# Designing a nanobody against YbeY

The target was the endoribonuclease YbeY from Alphaproteobacteria.

Target sequence: MIEIEVEDEAWRAIGAVEAVVERAAQAALGTVEGDIVVLLTDDAAVAEINGRFRDKDRPTNVLSFPAPDSARPHLGDLILASGVCAVEAAAQGKALADHLTHLTVHGVLHLLGRDHEDDAEAEAMEAEERTILAALGVADPYALEPD

Starting nanobody, numbered sequentially along the chain: QVQLVESGGGLVQAGGSLRLSCAASGRTISSYTMGWFRQAQGKEREFVATIGRSNGATYYTNSVKGRFTISRDDATNTVYLQMNSLKPEDTAIYYCAATERRPGIYLYRPEKYDYWGQGTQVTVSS

A model of the two together, with the target as the first chain:
């Protein structure tokens, strides 16, 4: 089950934002069963959560908190920052919904145990993301644009 | 209605340990996510730890991670907070809380909890 909590009204700029997140999360899960909580919140809340749980004090676009195996069927939590995500989408020339779709897929892959701490892991995760996003009709976020 | 009563607080020297208990009555805690919060004098109530229903998913605020352990015993209807390597900054009133909400990191927010204990004082001296 994908449970979505919208805490910042800025996310409502995306029509049916819960459906966008659920579709992205389900595509990344594939046939894996489990529960995920997705918190769509603001930059201040993300910075607070990041500092409280990761000993970091800067905002980021998405936080993934994998649950231990003993917590099954709970797979973990995703937390997304509205301001950071909006700025990134604008800078990259993308619709915010497409960026949210990408970040949700990215976060779910982390909950399933993917990592990008080294170059090989990063390339494998990006390839998996591109495959999932193509099936969702979202342009490759890692493509180099000539202009 | 579930009622929560904390116990086990007291005065302890820095580096020492305490174990807090939260005894629940009225309903079993098996359907509740349980949490510990604390409030130092002059500060807002802050999240310490939460533990999910039956599966036991746990989350800790970073300042206590590795030193504190939340646990639950559904058979005795009790939640515990084992506090090791205590520091003077751990001095606070500690509150037990309960919610029927699904476990998750968003439960660091006190307004997500419906039931609260009266608190137990922990004082850590240098």
């Amino acid at each position: 089950m994908i449970e979505i909590e919208v805490e910042d009204e800025a996310w409502r700029a995306i029509g049916a934002v819960e459906a966008v997140v659920e579709r992205a999360a389900q595509a990344a899960l594939g046939t894996v069963e489990g529960d995920i909580v997705v918190l769509l919140t603001d930059d201040a809340a993300v910075a607070e959560i990041n500092g409280r749980f990761r000993d970091k004090d800067r905002p980021t676009n998405v936080l993934s908190f994998p649950a231990p195996d003993s917590a099954r069927p709970h797979l973990g939590d995703l937390i997304l920052a509205s301001g950071v995500c909006a700025v990134e989408a604008a800078a990259q020339g993308k619709a915010l919904a497409d960026h949210l779709t990408h970040l949700t897929v990215h976060g779910v892959l982390h909950l399933l145990g993917r990592d990008h701490e080294d170059d090989a892991e990063a390339e494998a995760m990006e390839a998996e993301e591109r495959t999932i996003l193509a099936a969702l009709g979202v342009a490759d976020p890692y493509a180099l644009e000539p202009d | 209605q579930v009622q929560l009563v904390e116990s086990g607080g007291g005065l302890v020297q820095a580096g020492g340990s305490l174990r807090l208990s939260c005894a629940a009555s009225g309903r079993t805690i098996s359907s509740y996510t349980m949490g510990w919060f604390r409030q130092a004098q002059g500060k807002e109530r802050e999240f310490v730890a939460t533990i999910g229903r039956s599966n036991g998913a746990t989350y800790y605020t970073n300042s206590v991670k590795g030193r504190f352990t939340i646990s639950r015993d559904d058979a005795t209807n009790t939640v515990y907070l084992q506090m090791n390597s205590l520091k003077p900054e751990d001095t606070a009133i500690y509150y037990c809380a309960a919610t029927e909400r699904r476990p998750g990191i968003y439960l660091y927010r006190p307004e997500k909890y419906d039931y609260w204990g009266q608190g137990t004082q922990v004082t850590v001296s240098s």

All structures here were modeled rather than measured, so every effect on binding should be read as a prediction.

## CDR3 against the target's strands

The first variant, R102K in the nanobody's CDR3, came out about level with the starting design in the prediction. Arginine had rested against the target's M1 and formed salt bridges with its E3 and D35. Lysine touched M1 and E3 but made no salt bridge, suggesting that charge pairing here contributed little. The starting design remained the reference, the best design so far and the basis for the next variant.

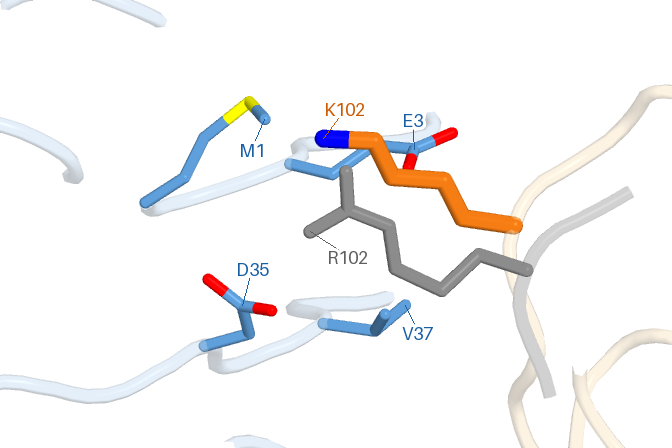
R102K near the target's M1, E3, D35 and V37, with the old side chain in gray, the new one in orange and target residues in blue. Here and below, any dashes link polar atoms that lie close in one sampled model; the discussion ignores those that don't recur across predictions.

Y106R, further along CDR3, was expected to enhance affinity. Tyrosine had lain across the target's E5, V37 and L39. Arginine kept those contacts and added salt bridges to E3 and E5, neighbors on the same target strand. It probably suited this mixed surface because its long stem could cover nonpolar residues while its charged tip reached the acids. This variant became the reference.

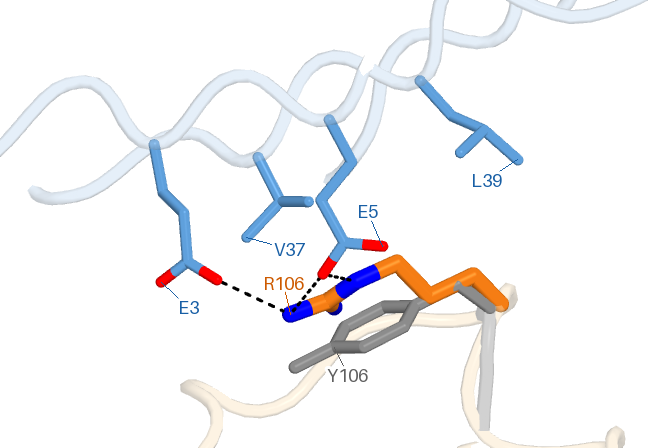
Y106R with the target's E3, E5, V37 and L39.

With G104S, also in CDR3, the design came out behind in the prediction. Glycine had only grazed the target's D77, whereas serine hydrogen-bonded to it and touched V37. Elsewhere, however, the binder's R106 lost contact with the target's L39, and its R102 fitted less closely against E3. Even a small side chain may have displaced the loop enough to outweigh the new bond, and glycine stayed.

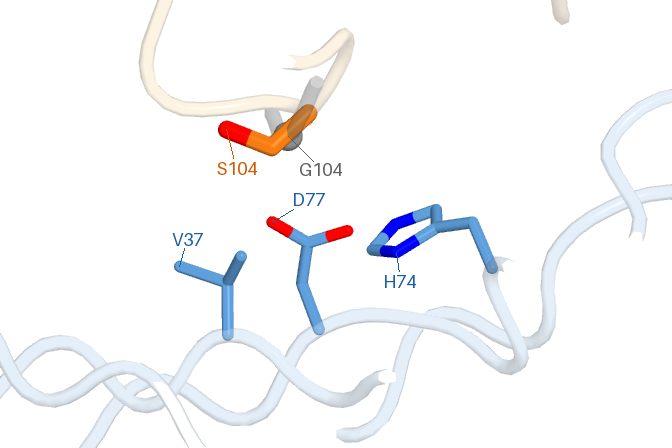
G104S with the target's V37, H74 and D77.

## CDR2 at the target's loop

The CDR2 replacement N55W was expected to hurt binding. Asparagine had nestled against the target's A71 and R72 and hydrogen-bonded to the backbone of R72. Tryptophan merely brushed S70 and A71. A small polar side chain seemed better suited to this exposed backbone than a bulky ring, so N55 was kept.

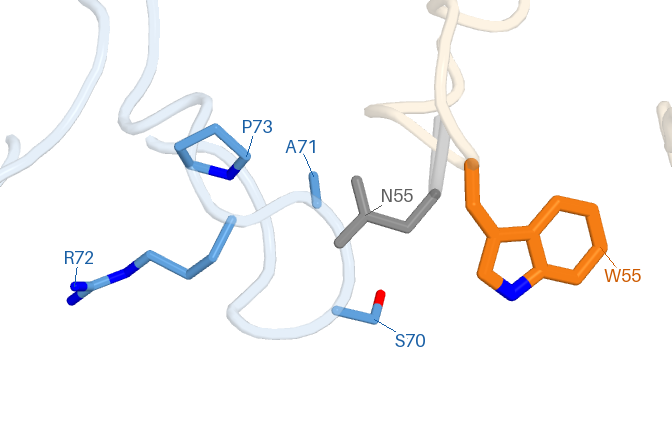
N55W with the target's S70, A71, R72 and P73.

## CDR3 at the target's helix

Y108V, in CDR3, fell behind the reference in the prediction. Tyrosine had covered I49, R52 and F53 on a target helix, both touching E48 and hydrogen-bonding to it. With valine, the modeled binder had no reliable placement, so its contacts could not be interpreted. The short, branched side chain plausibly lacked the reach to span this surface.

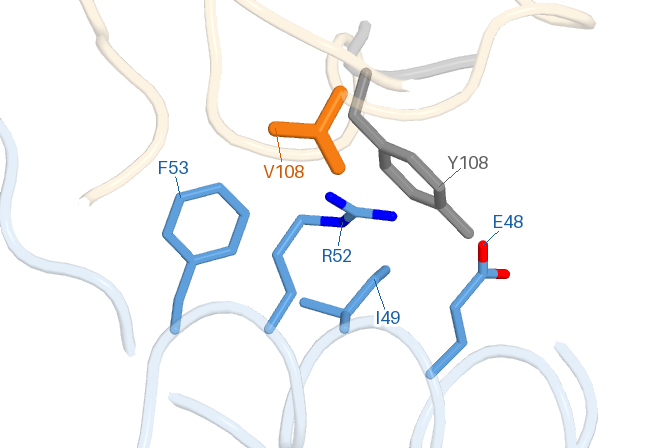
Y108V with the target's E48, I49, R52 and F53.

At the same position, Y108R was expected to reduce affinity. The binder adopted a different pose, in which arginine left tyrosine's site on the helix to form a salt bridge with the target's E5 and a hydrogen bond to the backbone of I4. A positive charge may have been unwelcome beside the target's R52 and drawn toward the acidic strand instead. The reference kept Y108.

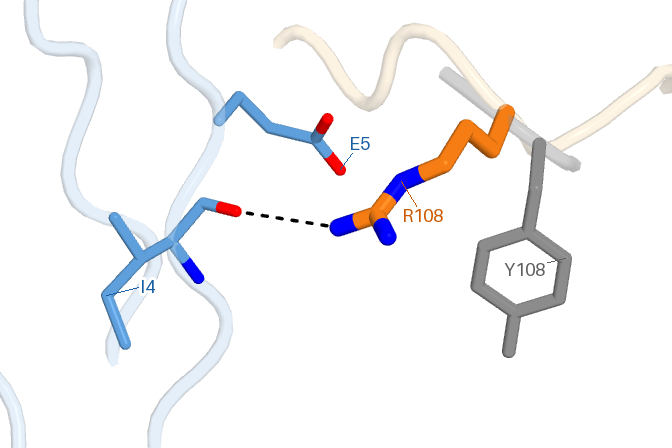
Y108R with the target's I4 and E5, showing the old binder laid onto the new pose.

## CDR3 across the strands and helix

R102L came out far ahead in the prediction. Arginine had contacted the target's M1, E3 and D35, pairing with the acids. Leucine gave up those salt bridges but still touched the same residues, reached V37, and hydrogen-bonded to E3 through its own backbone. A compact hydrophobic side chain apparently seated the loop better, in keeping with the earlier hint from lysine that the salt bridges were dispensable. The new reference carried both Y106R and R102L.

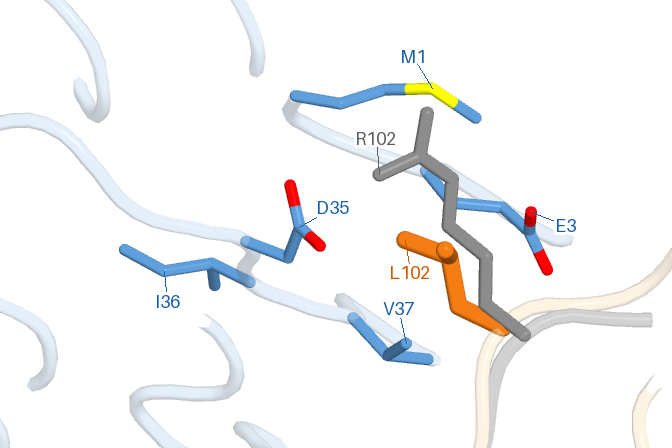
R102L with the target's M1, E3, D35, I36 and V37.

Enlarging that residue with L102Y was expected to hurt. Tyrosine retained contact with the target's M1, D35 and V37, reached H74 and hydrogen-bonded to D35, but lost leucine's contact and backbone bond with E3. The binder's I105 also came away from the target's I79. The ring may have been too large to let the loop settle, and leucine stayed.

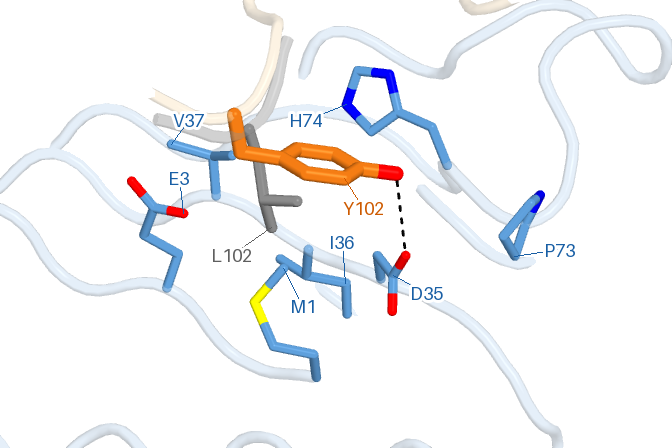
L102Y with the target's M1, E3, D35, V37 and H74.

Back at the helix, Y108L was expected to lower affinity. Of the target's E48, I49, R52 and F53, all contacted by tyrosine, leucine retained only F53. Hydrophobicity alone thus seemed insufficient where a broad, flat ring had been. The replacement was not carried forward.

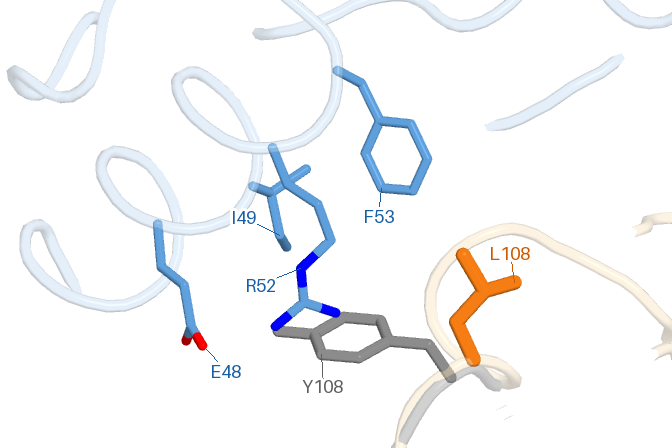
Y108L with the target's E48, I49, R52 and F53.

K112R, near the end of CDR3, came out far behind in the prediction. Lysine and arginine alike formed salt bridges with the target's E5 and E7, so the local contacts did not explain the drop. Elsewhere, the binder's L102 lost its backbone bond to E3 and its R106 lost contact with L39. The bulkier charged group might have disturbed the loop, and K112 was retained.

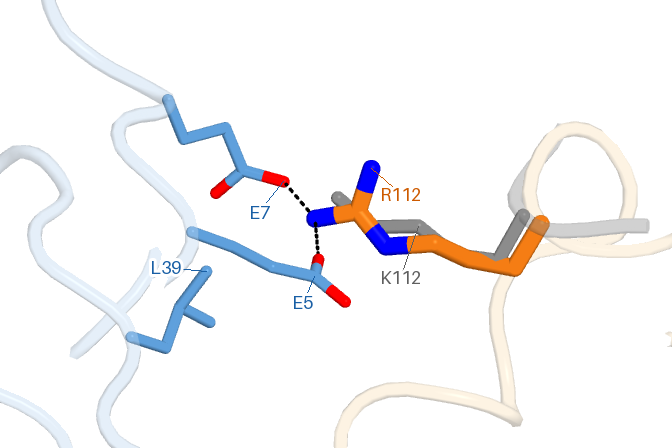
K112R with the target's E5, E7 and L39.

The replacement R106N was expected to reduce affinity sharply. Arginine had paired with the target's E3 and E5 while covering V37 and L39, but with asparagine the binder's position became too uncertain to read. Being short and neutral, asparagine probably could supply neither the charge nor the nonpolar coverage. The reference was unchanged.

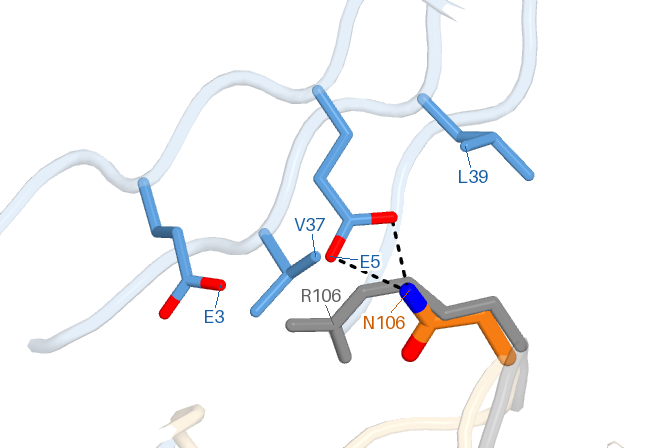
R106N with the target's E3, E5, V37 and L39.

Trimming the side chain with L102A left the design behind in the prediction. Where leucine had contacted the target's M1, E3, D35 and V37, alanine barely reached E3 and V37. Taken with the tyrosine result, this suggested a site with a preferred size, which alanine underfilled and leucine matched. L102 stayed.

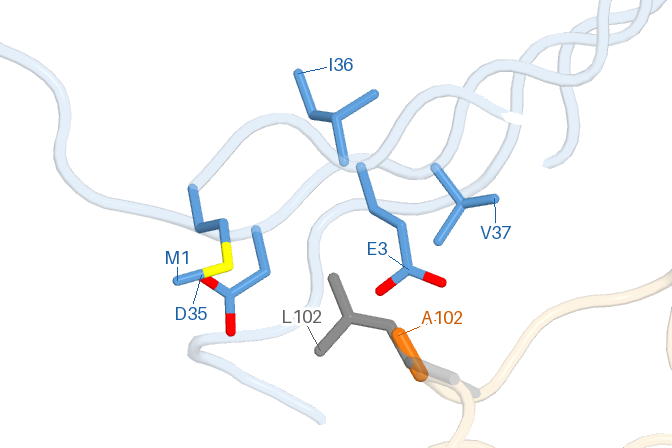
L102A with the target's M1, E3, D35, I36 and V37.

Y108N was expected to hurt binding badly. Asparagine kept only a glancing contact with the target's R52 in place of tyrosine's broad hold on the helix, and the pose shifted. The binder's R53 and R101 gained salt bridges to the target's D35 and E3, respectively, while its R106 lost contact with V37. The new charge pairs apparently could not compensate for the missing ring. Y108 remained, and seemed to help orient the whole nanobody.

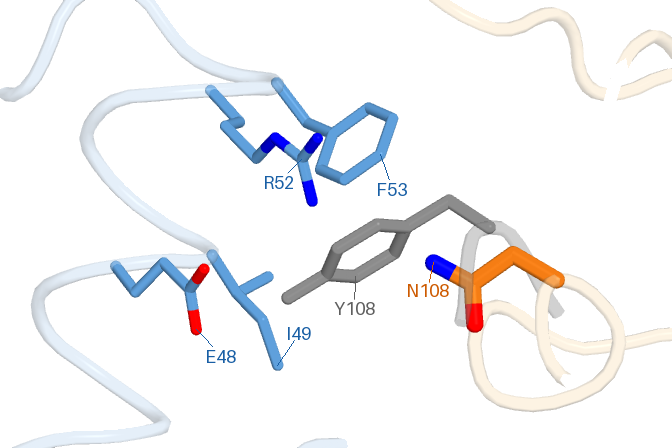
Y108N with the target's E48, I49, R52 and F53.

## CDR3 beside H74 and the acidic strand

P103Y was expected to help. Proline and tyrosine each leaned against H74 in a target loop, though tyrosine offered a broader, aromatic face. Nearby, the binder's A57 moved from the target's H74 to A71, and its Y59 lost a hydrogen bond to H74 while gaining contact with F53. The benefit could have come from the ring, from releasing proline's backbone constraint, or from these adjustments, and the contacts did not settle which. This variant became the reference.

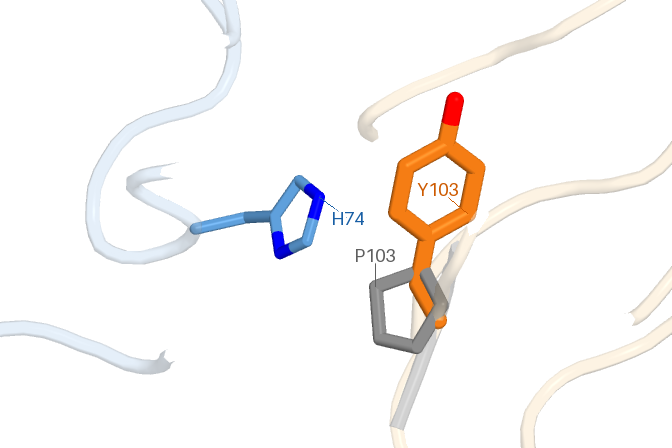
P103Y with the target's H74.

With R106F, the design dropped far behind in the prediction. Phenylalanine preserved arginine's contacts with the target's V37 and L39 but could not form its salt bridges to E3 and E5. The binder's R101 picked up a salt bridge to E3 without rescuing the result. Like the original tyrosine, phenylalanine seemed to satisfy the nonpolar part of the site while leaving its charge unmatched. R106 was kept.

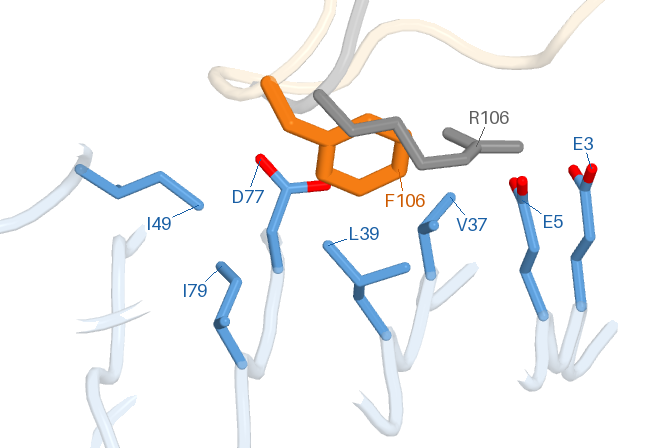
R106F with the target's E3, E5, V37 and L39.

R101Y, also in CDR3, was expected to cause a large loss of affinity. Arginine had formed a salt bridge with the target's E5, whereas tyrosine only skimmed E3 and E5. The binder's K112 also sat less closely against E5. Positive charge at position 101 therefore appeared valuable, although it had been dispensable next door at 102. The replacement was not adopted.

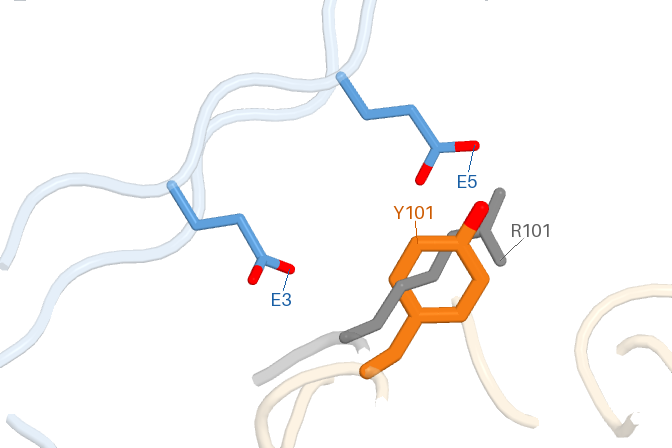
R101Y with the target's E3 and E5.

## What YbeY wants from a binder

The best design combined Y106R, R102L and P103Y. It came out far ahead of the starting nanobody in the prediction, with a confidently modeled interface.

Final sequence: QVQLVESGGGLVQAGGSLRLSCAASGRTISSYTMGWFRQAQGKEREFVATIGRSNGATYYTNSVKGRFTISRDDATNTVYLQMNSLKPEDTAIYYCAATERLYGIRLYRPEKYDYWGQGTQVTVSS

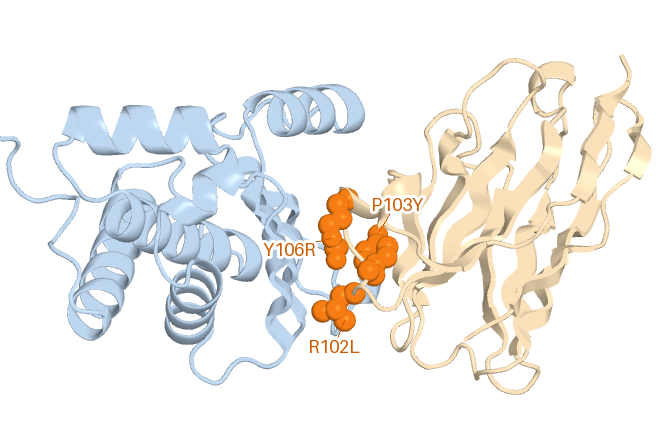
The whole final complex, with the target in pale blue, the binder in pale orange and the side chains that differ from the start as orange spheres.

The predictions favored an interface carried mainly by CDR3, with positive charge facing the target's E3, E5 and E7. That meant arginine at binder position 101, lysine at 112, and arginine at 106, where the long side chain also covered the target's V37 and L39. The binder's R109 paired with E7 as well, but was never varied.

Elsewhere, the predictions favored shape: a medium-sized hydrophobic leucine at binder position 102 against the target's M1 and V37, tyrosine at 103 beside H74, and tyrosine at 108 across I49, R52 and F53. The binder's I105, also untested, contacted the target's F53, F65, D77 and I79. Glycine was preferred to serine at binder position 104, and asparagine to tryptophan at 55.

The changes to avoid, according to the predictions, were removing the charge at 101 or 106, losing the ring at 108, swapping lysine for arginine at 112, and going much larger or smaller than leucine at 102. An added hydrogen bond or salt bridge was no guarantee of better predicted binding when the surrounding loop lost its fit.